# Tuning an antibody against KhpA, one mutation at a time

The target is the RNA-binding protein KhpA from Myxococcia: MNELVKTIVASIVDAPTEVRTFVVESGSTIVIELTVARDDIGKVIGRQGSMARSLRTILSNAATKLQRRSVLQIIE

The starting antibody Fv, numbered sequentially along each chain: VH: QVQLVESGGGVVQPGGSLRLSCAASGFTFSDYAMHWVRQVPGKGLEWVAIIYGKGGDTYYADSVQGRFTISRDNSKKTLFLRMNSLRAEDTAVYYCAKLLEGTNFFAYWGQGTLVTVSS VL: DIQMTQSPSTLSASVGDRVTITCRASQGIYIYVAWYQQKPGKAPKLLIYKASNLHSGVPSRFSGSGSGTEFTLTITSLQPEDFATYYCQQSTEELTFGQGTKVEIK

Predicted starting complex, target first:
């Protein structure tokens, strides 16, 4: 799940080498902490949160296959 | 020292418009996202809107989407909130706010400016 | 949306008391919780971020704990300046705040 997020995010940001993910399992929840360069945060969020929402939907569908909840925390 | 100072609050009738300003100092303004958070007198806090430093992307709470516009002037280090089609439920103290770097939590707040929507 | 429910809504205490305030998230949020203190006519002040990290300049009598859905703010020896309203906030998707807990003089 975190490699999918890294791949997508790296394709849309200006500094792909600064994309980092950290994965934590907390109960039935899979947490993915995403860090990007400060100037790239807007690209990852997207207009009216559209990109972040799309990323979260993809992760939610993947986590549901594992009978888990996902959290994508975009560090700002 | 980070300082945020809001202005432009006042009394307006329902359906009216108002523009809030926030003067910022003590940090590189253009590098950081800026937020508006409001508080209904005697009640809780509600996040309102964000604008990112570069690119100017914006995101709004559902309760204000389509009626409020967040904007910024990086050369003047000023954040704005233009509020249109105001409703009684928009009555609140409006705070300009900034996150603690590396977190999604508000370490820096202005003093607030009161907006009252009343017939 | 993730709802944050605080308890109690109001708490009466004396100087020197140990005070505990609880915040419950409607879904698991790991440690993405902050606590704020607010005095009348003032902006909120950040006390605790990421469930347990004390913000700069906050006295050590304040502490936070919890993970998942249950979080607590503890004041180990209540001082006169601690009579205020306390809010929790989560930041996992949208930013939502608890309804507040007012700590009053007994």
């Amino acid at each position: 799940m975190n490699e999918l997020v890294k791949t997508i995010v790296a394709s849309i940001v200006d500094a792909p080498t600064e994309v980092r993910t950290f994965v934590v399992e907390s109960g039935s929840t899979i947490v993915i902490e995403l860090t990007v360069a400060r100037d790239d945060i807007g690209k990852v969020i997207g207009r009216q949160g559209s990109m972040a929402r799309s990323l979260r939907t993809i992760l939610s569908n993947a986590a549901t296959k594992l009978q888990r909840r996902s959290v994508l925390q975009i560090i700002e | 020292q980070v300082q945020l100072v809001e202005s432009g609050g006042g009394v307006v009738q329902p359906g009216g418009s108002l523009r809030l300003s926030c003067a910022a100092s003590g940090f590189t303004f253009s590098d950081y996202a800026m937020h508006w958070v409001r508080q209904v007198p005697g009640k809780g806090l509600e996040w309102v809107a964000i604008i990112y430093g570069k690119g100017g992307d914006t995101y709004y709470a559902d309760s204000v989407q389509g009626r409020f516009t967040i904007s910024r002037d990086n050369s003047k280090k000023t954040l704005f909130l233009r509020m249109n089609s105001l409703r009684a439920e928009d009555t609140a103290v409006y705070y300009c706010a900034k996150l603690l770097e590396g977190t999604n939590f508000f370490a820096y707040w202005g003093q607030g400016t009161l907006v009252t929507v009343s017939s | 949306d993730i709802q944050m429910t605080q308890s109690p809504s109001t708490l009466s205490a004396s100087v020197g008391d140990r005070v505990t305030i609880t915040c419950r998230a409607s879904q698991g949020i790991y440690i993405y919780v902050a606590w704020y203190q607010q005095k009348p006519g003032k902006a909120p002040k950040l006390l605790i971020y990421k469930a347990s990290n004390l913000h700069s300049g906050v006295p050590s009598r304040f502490s936070g704990s919890g993970s998942g859905t249950e979080f607590t703010l503890t004041i180990t020896s209540l001082q006169p300046e601690d009579f205020a309203t306390y809010y929790c906030q989560q930041s996992t998707e949208e930013l939502t705040f608890g309804q507040g807990t007012k700590v009053e003089i007994k």

Every structure here is a computed model, and every gain, loss or tie is an estimate rather than a measurement.

## L:K50R

L:K50, in CDR-L2, forms a salt bridge with the target's E33. (L: and H: mark the antibody's light and heavy chains; target residues have no prefix.) What happens when arginine supplies the positive charge?

Prediction: The variant outperforms the starting design in silico and becomes the parent, the design on which further mutations are made. L:R50 only grazes E33 in this model, so the contacts do not explain the gain, although a positive charge stays near the acidic side chain.

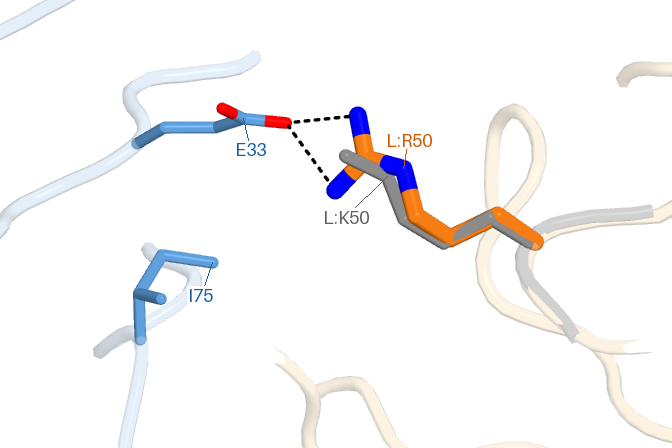
L:K50R beside target residues E33 and I75, with the old side chain in gray, the new one in orange and the target's residues in blue. Each close-up shows one of several predicted models, with close polar atoms joined by dashes; the description keeps to bonds found in a majority of the models.

## L:I29V

L:I29 lies in CDR-L1 and makes no lasting contact with KhpA. Does trimming it by one carbon matter?

Prediction: The mutation is predicted to diminish binding and is dropped. Valine also stays clear of the target, while H:K54 gains packing against D39. Neither observation accounts for the loss. Possibly the larger isoleucine helps support a loop whose neighboring residues do touch KhpA.

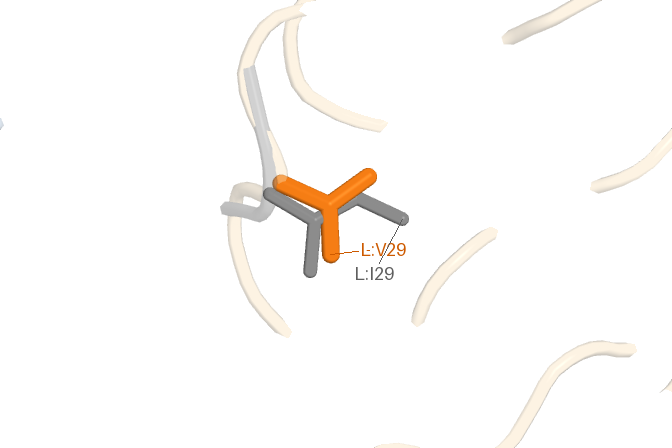
L:I29V, with no target residue near enough to be drawn.

## L:R50P

The parent's L:R50 makes only glancing contact with E33. How does proline fare in its place?

Prediction: This is a large predicted loss, so arginine stays. Proline has no steady hold on the target, and packing disappears between H:Y52 and G42, H:Q65 and Q48, and L:E93 and R56. Removing the charge while constraining the backbone may shift how the whole antibody sits.

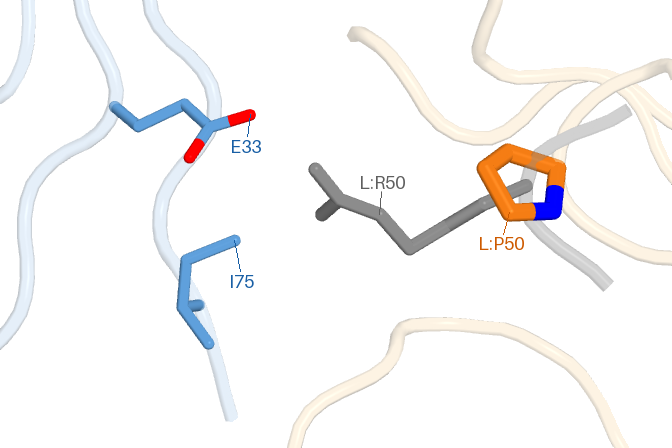
L:R50P with the target's E33 and I75.

## H:D57V

In CDR-H2, H:D57 brushes against G42 and K43. What comes of exchanging its carboxylate for a small hydrophobic side chain?

Prediction: Valine is predicted to stabilize the complex, and it joins L:K50R in the parent. H:V57 packs against G42 and G46. Glycines leave the target's backbone exposed, and a compact nonpolar group probably lies against that surface more easily than aspartate, which is costly to strip of water.

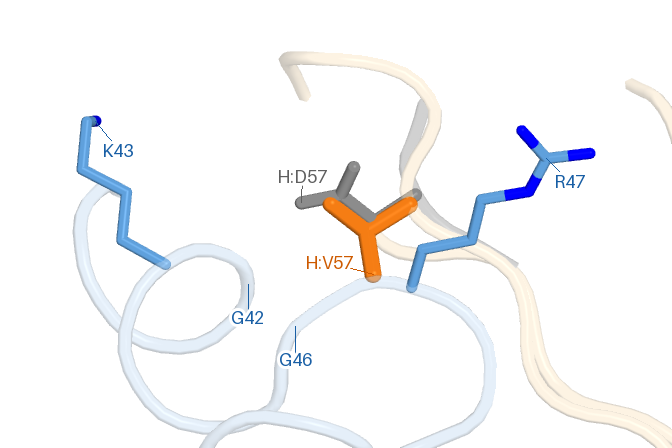
H:D57V near G42, K43, G46 and R47 of the target.

## H:V57Q

H:V57 now rests on G42 and G46. How does the same spot receive a longer, polar glutamine?

Prediction: The variant underperforms by a wide margin in silico, and valine is kept. Glutamine reaches G42 but not G46. H:Y52 also loses its packing on G42, H:Y60 its packing on Q48, and L:T92 its backbone hydrogen bond to R56. Taken with the aspartate result, this suggests a patch that prefers compact, nonpolar side chains.

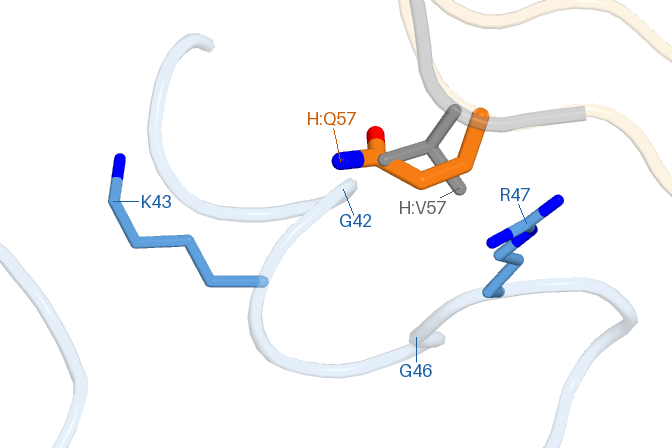
H:V57Q alongside target residues G42, K43, G46 and R47.

## H:Y52H

H:Y52, also in CDR-H2, packs against I41, G42, I45 and E76, and hydrogen bonds to E76. What if its ring becomes histidine's?

Prediction: The mutation is predicted to destabilize the complex severely and is not kept. The model cannot place the antibody reliably, so there are no new contacts to read. Histidine is smaller and more polar, and probably cannot both cover the isoleucines and reach the glutamate.

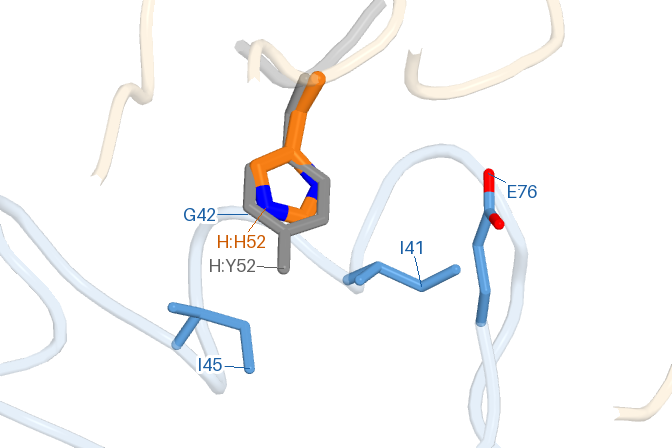
H:Y52H with I41, G42, I45 and E76 of the target.

## H:G102D

The backbone of H:G102, in CDR-H3, hydrogen bonds to the backbone of E76. What does adding an aspartate side chain do?

Prediction: Binding is predicted to diminish sharply, so glycine remains. The backbone bond survives, but the salt bridge from H:D31 to R38 and the packing of H:Y60 on Q48 do not. A new negative charge beside E76 is a plausible cause, and the loop may also depend on glycine's flexibility.

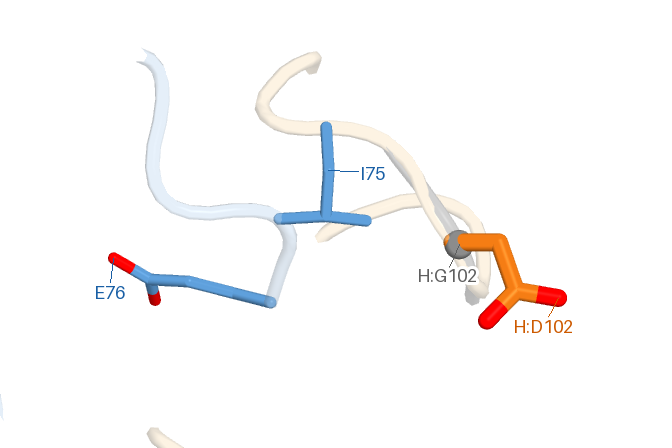
H:G102D next to the target's I75 and E76.

## L:S91Y

L:S91, in CDR-L3, hydrogen bonds to Q73 through both its backbone and its side chain. How does a tyrosine compare?

Prediction: It underperforms the parent in silico and is set aside. Only the backbone bond to Q73 remains. L:E93 picks up contacts with R56, V71 and L72, but L:T92 loses its bond to R56, L:Y30 its packing on V31 and H:N104 its packing on E76. The bulky ring seems to rearrange its surroundings at a net cost.

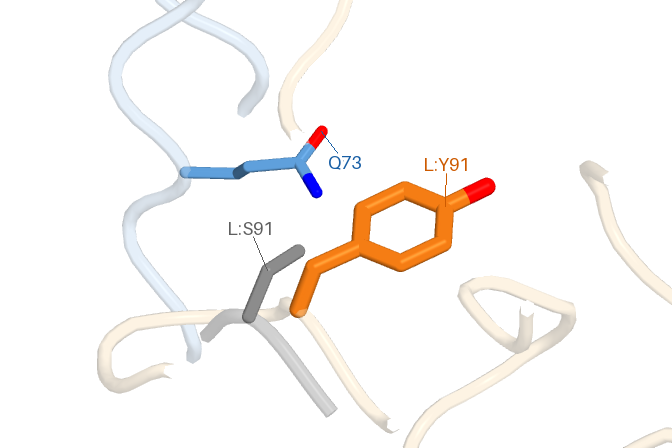
L:S91Y and target residue Q73.

## L:Y30H

L:Y30, in CDR-L1, lies across V24, S26 and V31 on the target's strands. Can histidine do the same job?

Prediction: The swap brings a large predicted loss, and the parent keeps tyrosine. Histidine touches the same residues, so the contacts alone offer no explanation. A smaller, more polar ring may simply cover the valines less well.

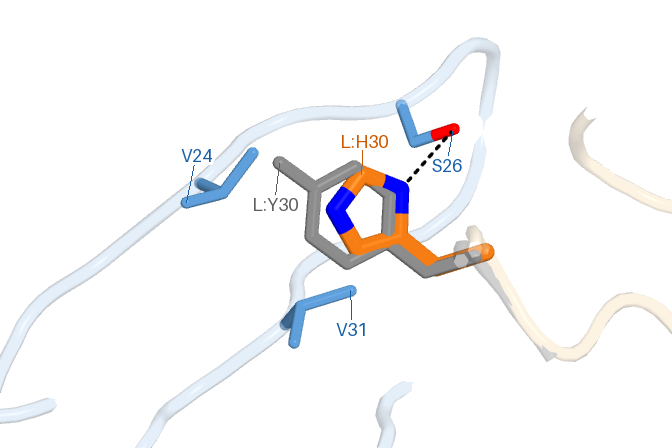
L:Y30H with target residues V24, S26 and V31.

## H:N104D

H:N104, in CDR-H3, hydrogen bonds to the backbone of I74 and E76 and packs against E76. What follows from substituting aspartate, which has nearly the same shape?

Prediction: Aspartate is predicted to destabilize the complex greatly and is discarded. No dependable bound arrangement emerges. Asparagine's amide can donate hydrogen bonds to backbone carbonyls, which a carboxylate cannot, and the added charge probably repels E76 as well.

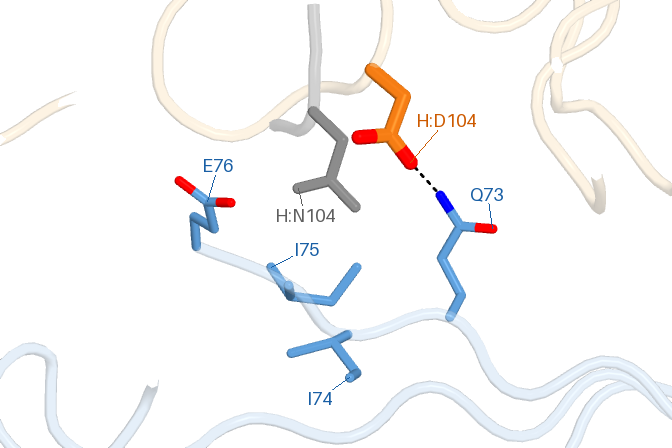
H:N104D beside the target's Q73, I74, I75 and E76.

## L:S91E

L:S91 still holds Q73 by both backbone and side chain. Is glutamate a suitable partner for that glutamine?

Prediction: The variant heavily underperforms in silico, leaving serine in place. Its position on the target is too uncertain for contacts to be assigned. Glutamate could in principle accept a hydrogen bond from Q73, but it may be unwelcome on a face that already carries E33 and E76.

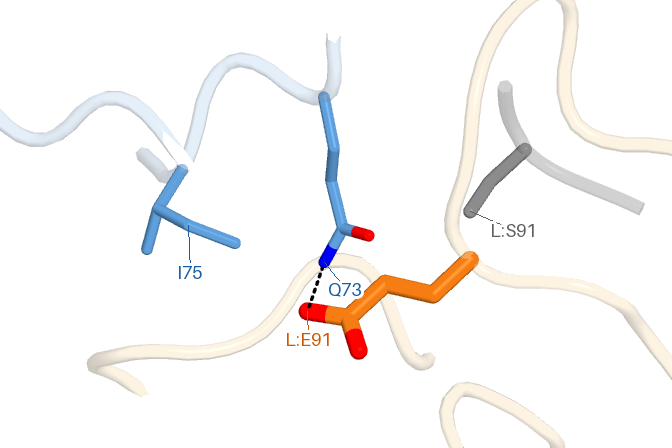
L:S91E near Q73 and I75 of the target.

## H:Y52R

H:Y52 spans I41, G42 and I45 while hydrogen bonding to E76. What happens with arginine, whose charge complements that glutamate?

Prediction: A steep predicted loss leaves the parent unchanged. The model settles on no trustworthy binding geometry. Whatever charge pairing arginine might offer, its flexible chain is probably a poor substitute for a flat aromatic ring against the helix.

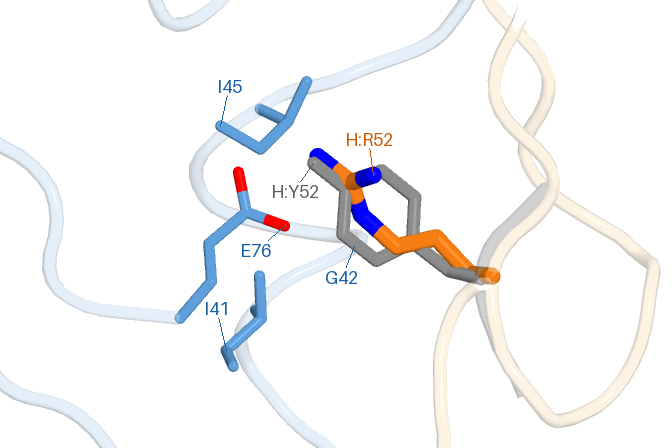
H:Y52R among target residues I41, G42, I45 and E76.

## L:Y32W

In CDR-L1, L:Y32 packs against V31, E33 and Q73 and hydrogen bonds to E33. How does the larger ring system of tryptophan fit?

Prediction: Tryptophan is predicted to diminish binding substantially and is not adopted. It still touches E33 and Q73, but leaves V31 and hydrogen bonds to Q73 instead of E33. Although L:E93 gains a salt bridge with R56, H:Y60 and H:Q65 lose contacts with Q48. Tyrosine's size and hydroxyl appear better matched to this site.

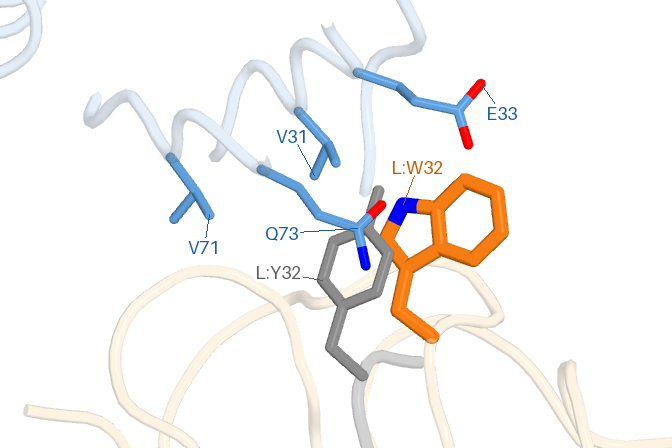
L:Y32W with the target's V31, E33, V71 and Q73.

## L:Y32R

L:Y32 offers E33 a neutral hydrogen bond while also leaning on V31 and Q73. What does a positively charged arginine do here?

Prediction: The complex is predicted to be strongly destabilized, so tyrosine stays. The variant cannot be placed on KhpA with confidence. As the tryptophan result also suggests, this position probably needs ring packing and a well-aimed hydroxyl together.

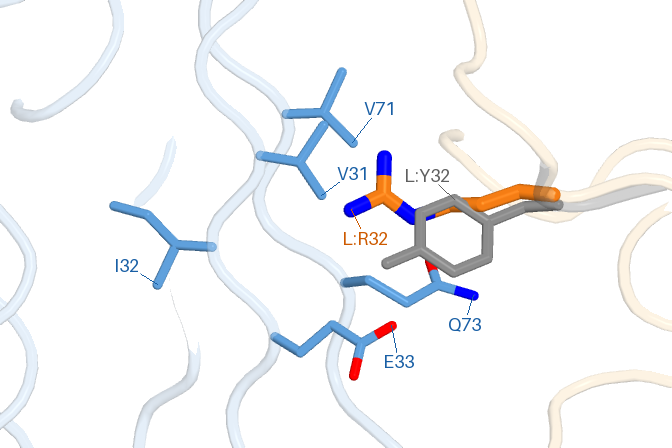
L:Y32R laid onto the parent's pose, with target residues V31, I32, E33, V71 and Q73.

## H:T58S

H:T58, in CDR-H2, makes a backbone-to-backbone hydrogen bond with Q48. Does removing its methyl group make a difference?

Prediction: The result is a predicted loss, and threonine is retained. Serine only skims Q48, and L:T92 loses its bond to R56. New contacts from H:Y59 to I45 and from H:N104 to Q73 evidently do not compensate. Threonine's branched side chain may hold the backbone in the shape needed to meet Q48.

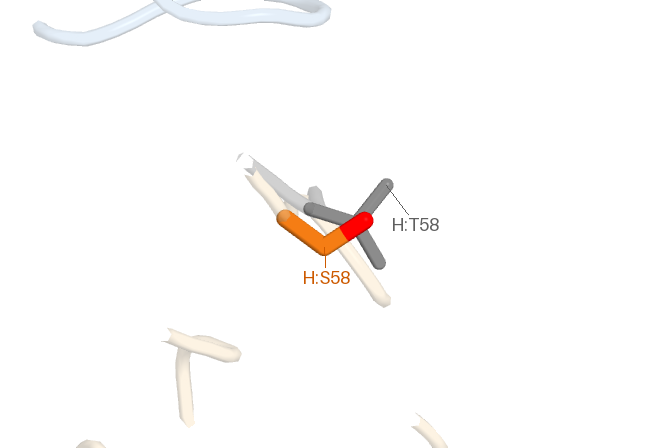
H:T58S, with no target residue close enough to appear.

## H:H35R

H:H35, in CDR-H1, has no persistent contact with the target. What changes with a longer, positively charged arginine?

Prediction: The mutation is predicted to boost binding, and the parent now carries it along with L:K50R and H:D57V. H:R35 forms a salt bridge with E76, apparently spanning a gap that histidine could not. L:Y32 also gains packing on V71. The new charge pair probably outweighs the packing lost between H:Y60 and Q48 and between H:N104 and E76.

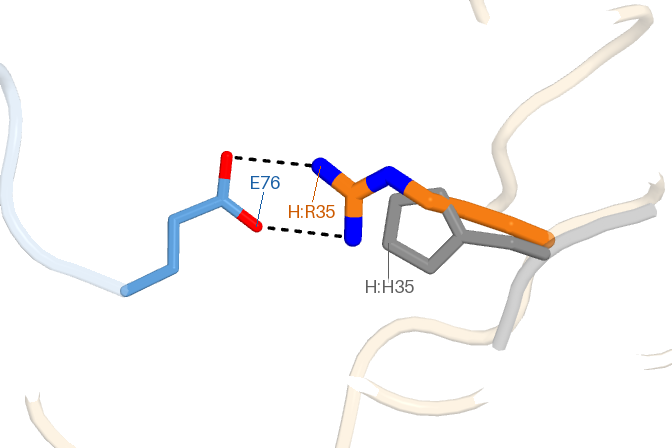
H:H35R and the target's E76.

## L:S91H

In the updated parent, L:S91 keeps its backbone and side-chain hydrogen bonds to Q73. What is the effect of histidine?

Prediction: Predicted binding is essentially unchanged, and the parent stands. Histidine keeps only the backbone bond to Q73. H:N104 regains its packing on E76, while L:Q27 and L:G28 lose contacts with R69. Serine's side-chain bond therefore looks dispensable, at least in this parent, and the losses with tyrosine and glutamate may owe more to bulk and charge.

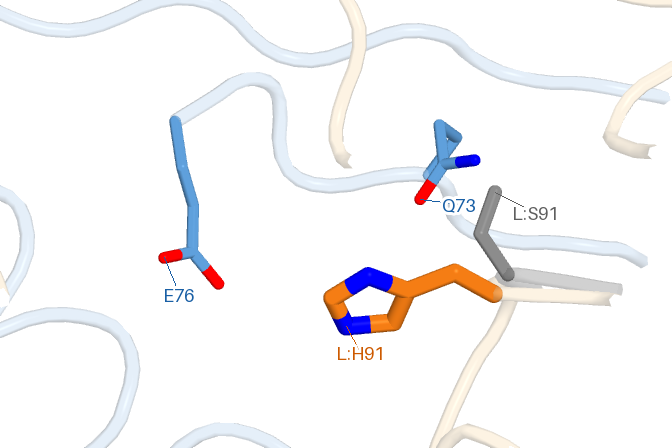
L:S91H with target residues Q73 and E76.

## H:Y52A

H:Y52 continues to cover I41, G42 and I45 and to bond with E76, which now also pairs with H:R35. What happens if the tyrosine is cut back to alanine?

Prediction: The variant underperforms drastically in silico and is rejected. Alanine manages only a faint touch on G42. Since histidine and arginine also bring large predicted losses, tyrosine's combination of broad nonpolar surface and hydroxyl is the likely requirement.

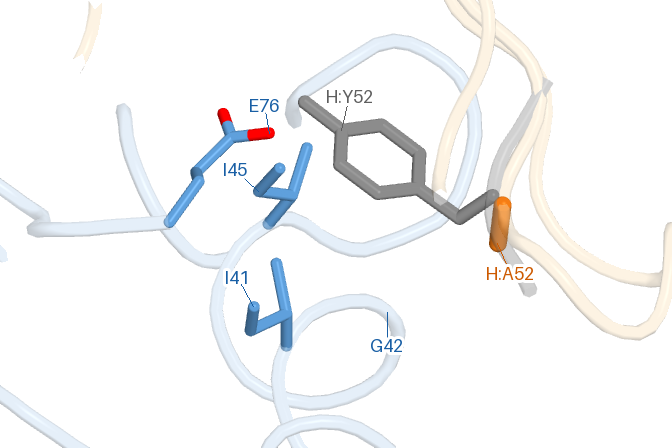
H:Y52A near the target's I41, G42, I45 and E76.

## The design with L:K50R, H:D57V and H:H35R

The best design overall carries these three mutations. It far outperforms the starting antibody in silico, and its interface is modelled with confidence. In this model L:R50 does form a salt bridge with E33.

Its sequence: VH: QVQLVESGGGVVQPGGSLRLSCAASGFTFSDYAMRWVRQVPGKGLEWVAIIYGKGGVTYYADSVQGRFTISRDNSKKTLFLRMNSLRAEDTAVYYCAKLLEGTNFFAYWGQGTLVTVSS VL: DIQMTQSPSTLSASVGDRVTITCRASQGIYIYVAWYQQKPGKAPKLLIYRASNLHSGVPSRFSGSGSGTEFTLTITSLQPEDFATYYCQQSTEELTFGQGTKVEIK

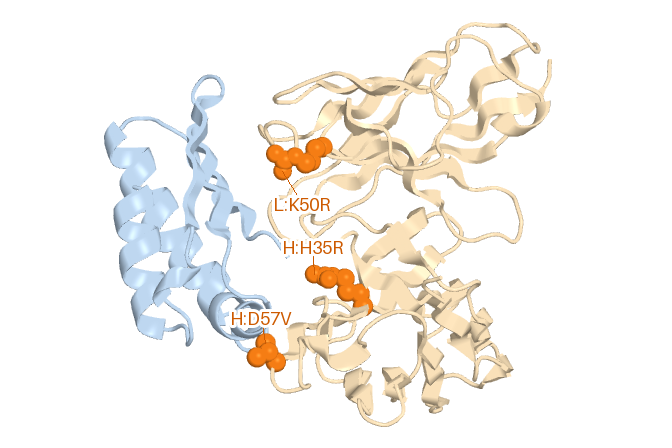
The whole final complex, with the target in pale blue, the binder in pale orange and the side chains from L:K50R, H:D57V and H:H35R as orange spheres.

## What KhpA wants from a binder

The predictions favor an interface built on tyrosines. H:Y52 links the helix surface at I41, G42 and I45 to E76, L:Y30 covers V24, S26 and V31, and L:Y32 packs on the strands while hydrogen bonding to E33. Every replacement tried at these positions, even another aromatic ring, brings a large predicted loss.

Around the acidic E33 and E76, the models favor positive charges and hydrogen bond donors: arginine at L:50 and H:35, and asparagine at H:104 to meet the target's backbone. Placement matters, since arginine is predicted to diminish binding when it displaces H:Y52 or L:Y32.

Along the stretch from G42 to Q48, compact branched side chains do best in silico, with valine at H:57 against the glycines and threonine at H:58 behind a backbone hydrogen bond. The models also prefer glycine at H:102 and isoleucine at L:29, and accept serine or histidine at L:91.

The predictions argue against acidic residues at H:57, H:102, H:104 and L:91, although acids have a place opposite R38, where H:D31 and H:E101 form salt bridges. They also disfavor proline at L:50, glutamine at H:57 and tyrosine at L:91. Overall, they favor keeping the aromatic and backbone contacts intact and adding complementary chemistry at nearby positions that make little contact with the target.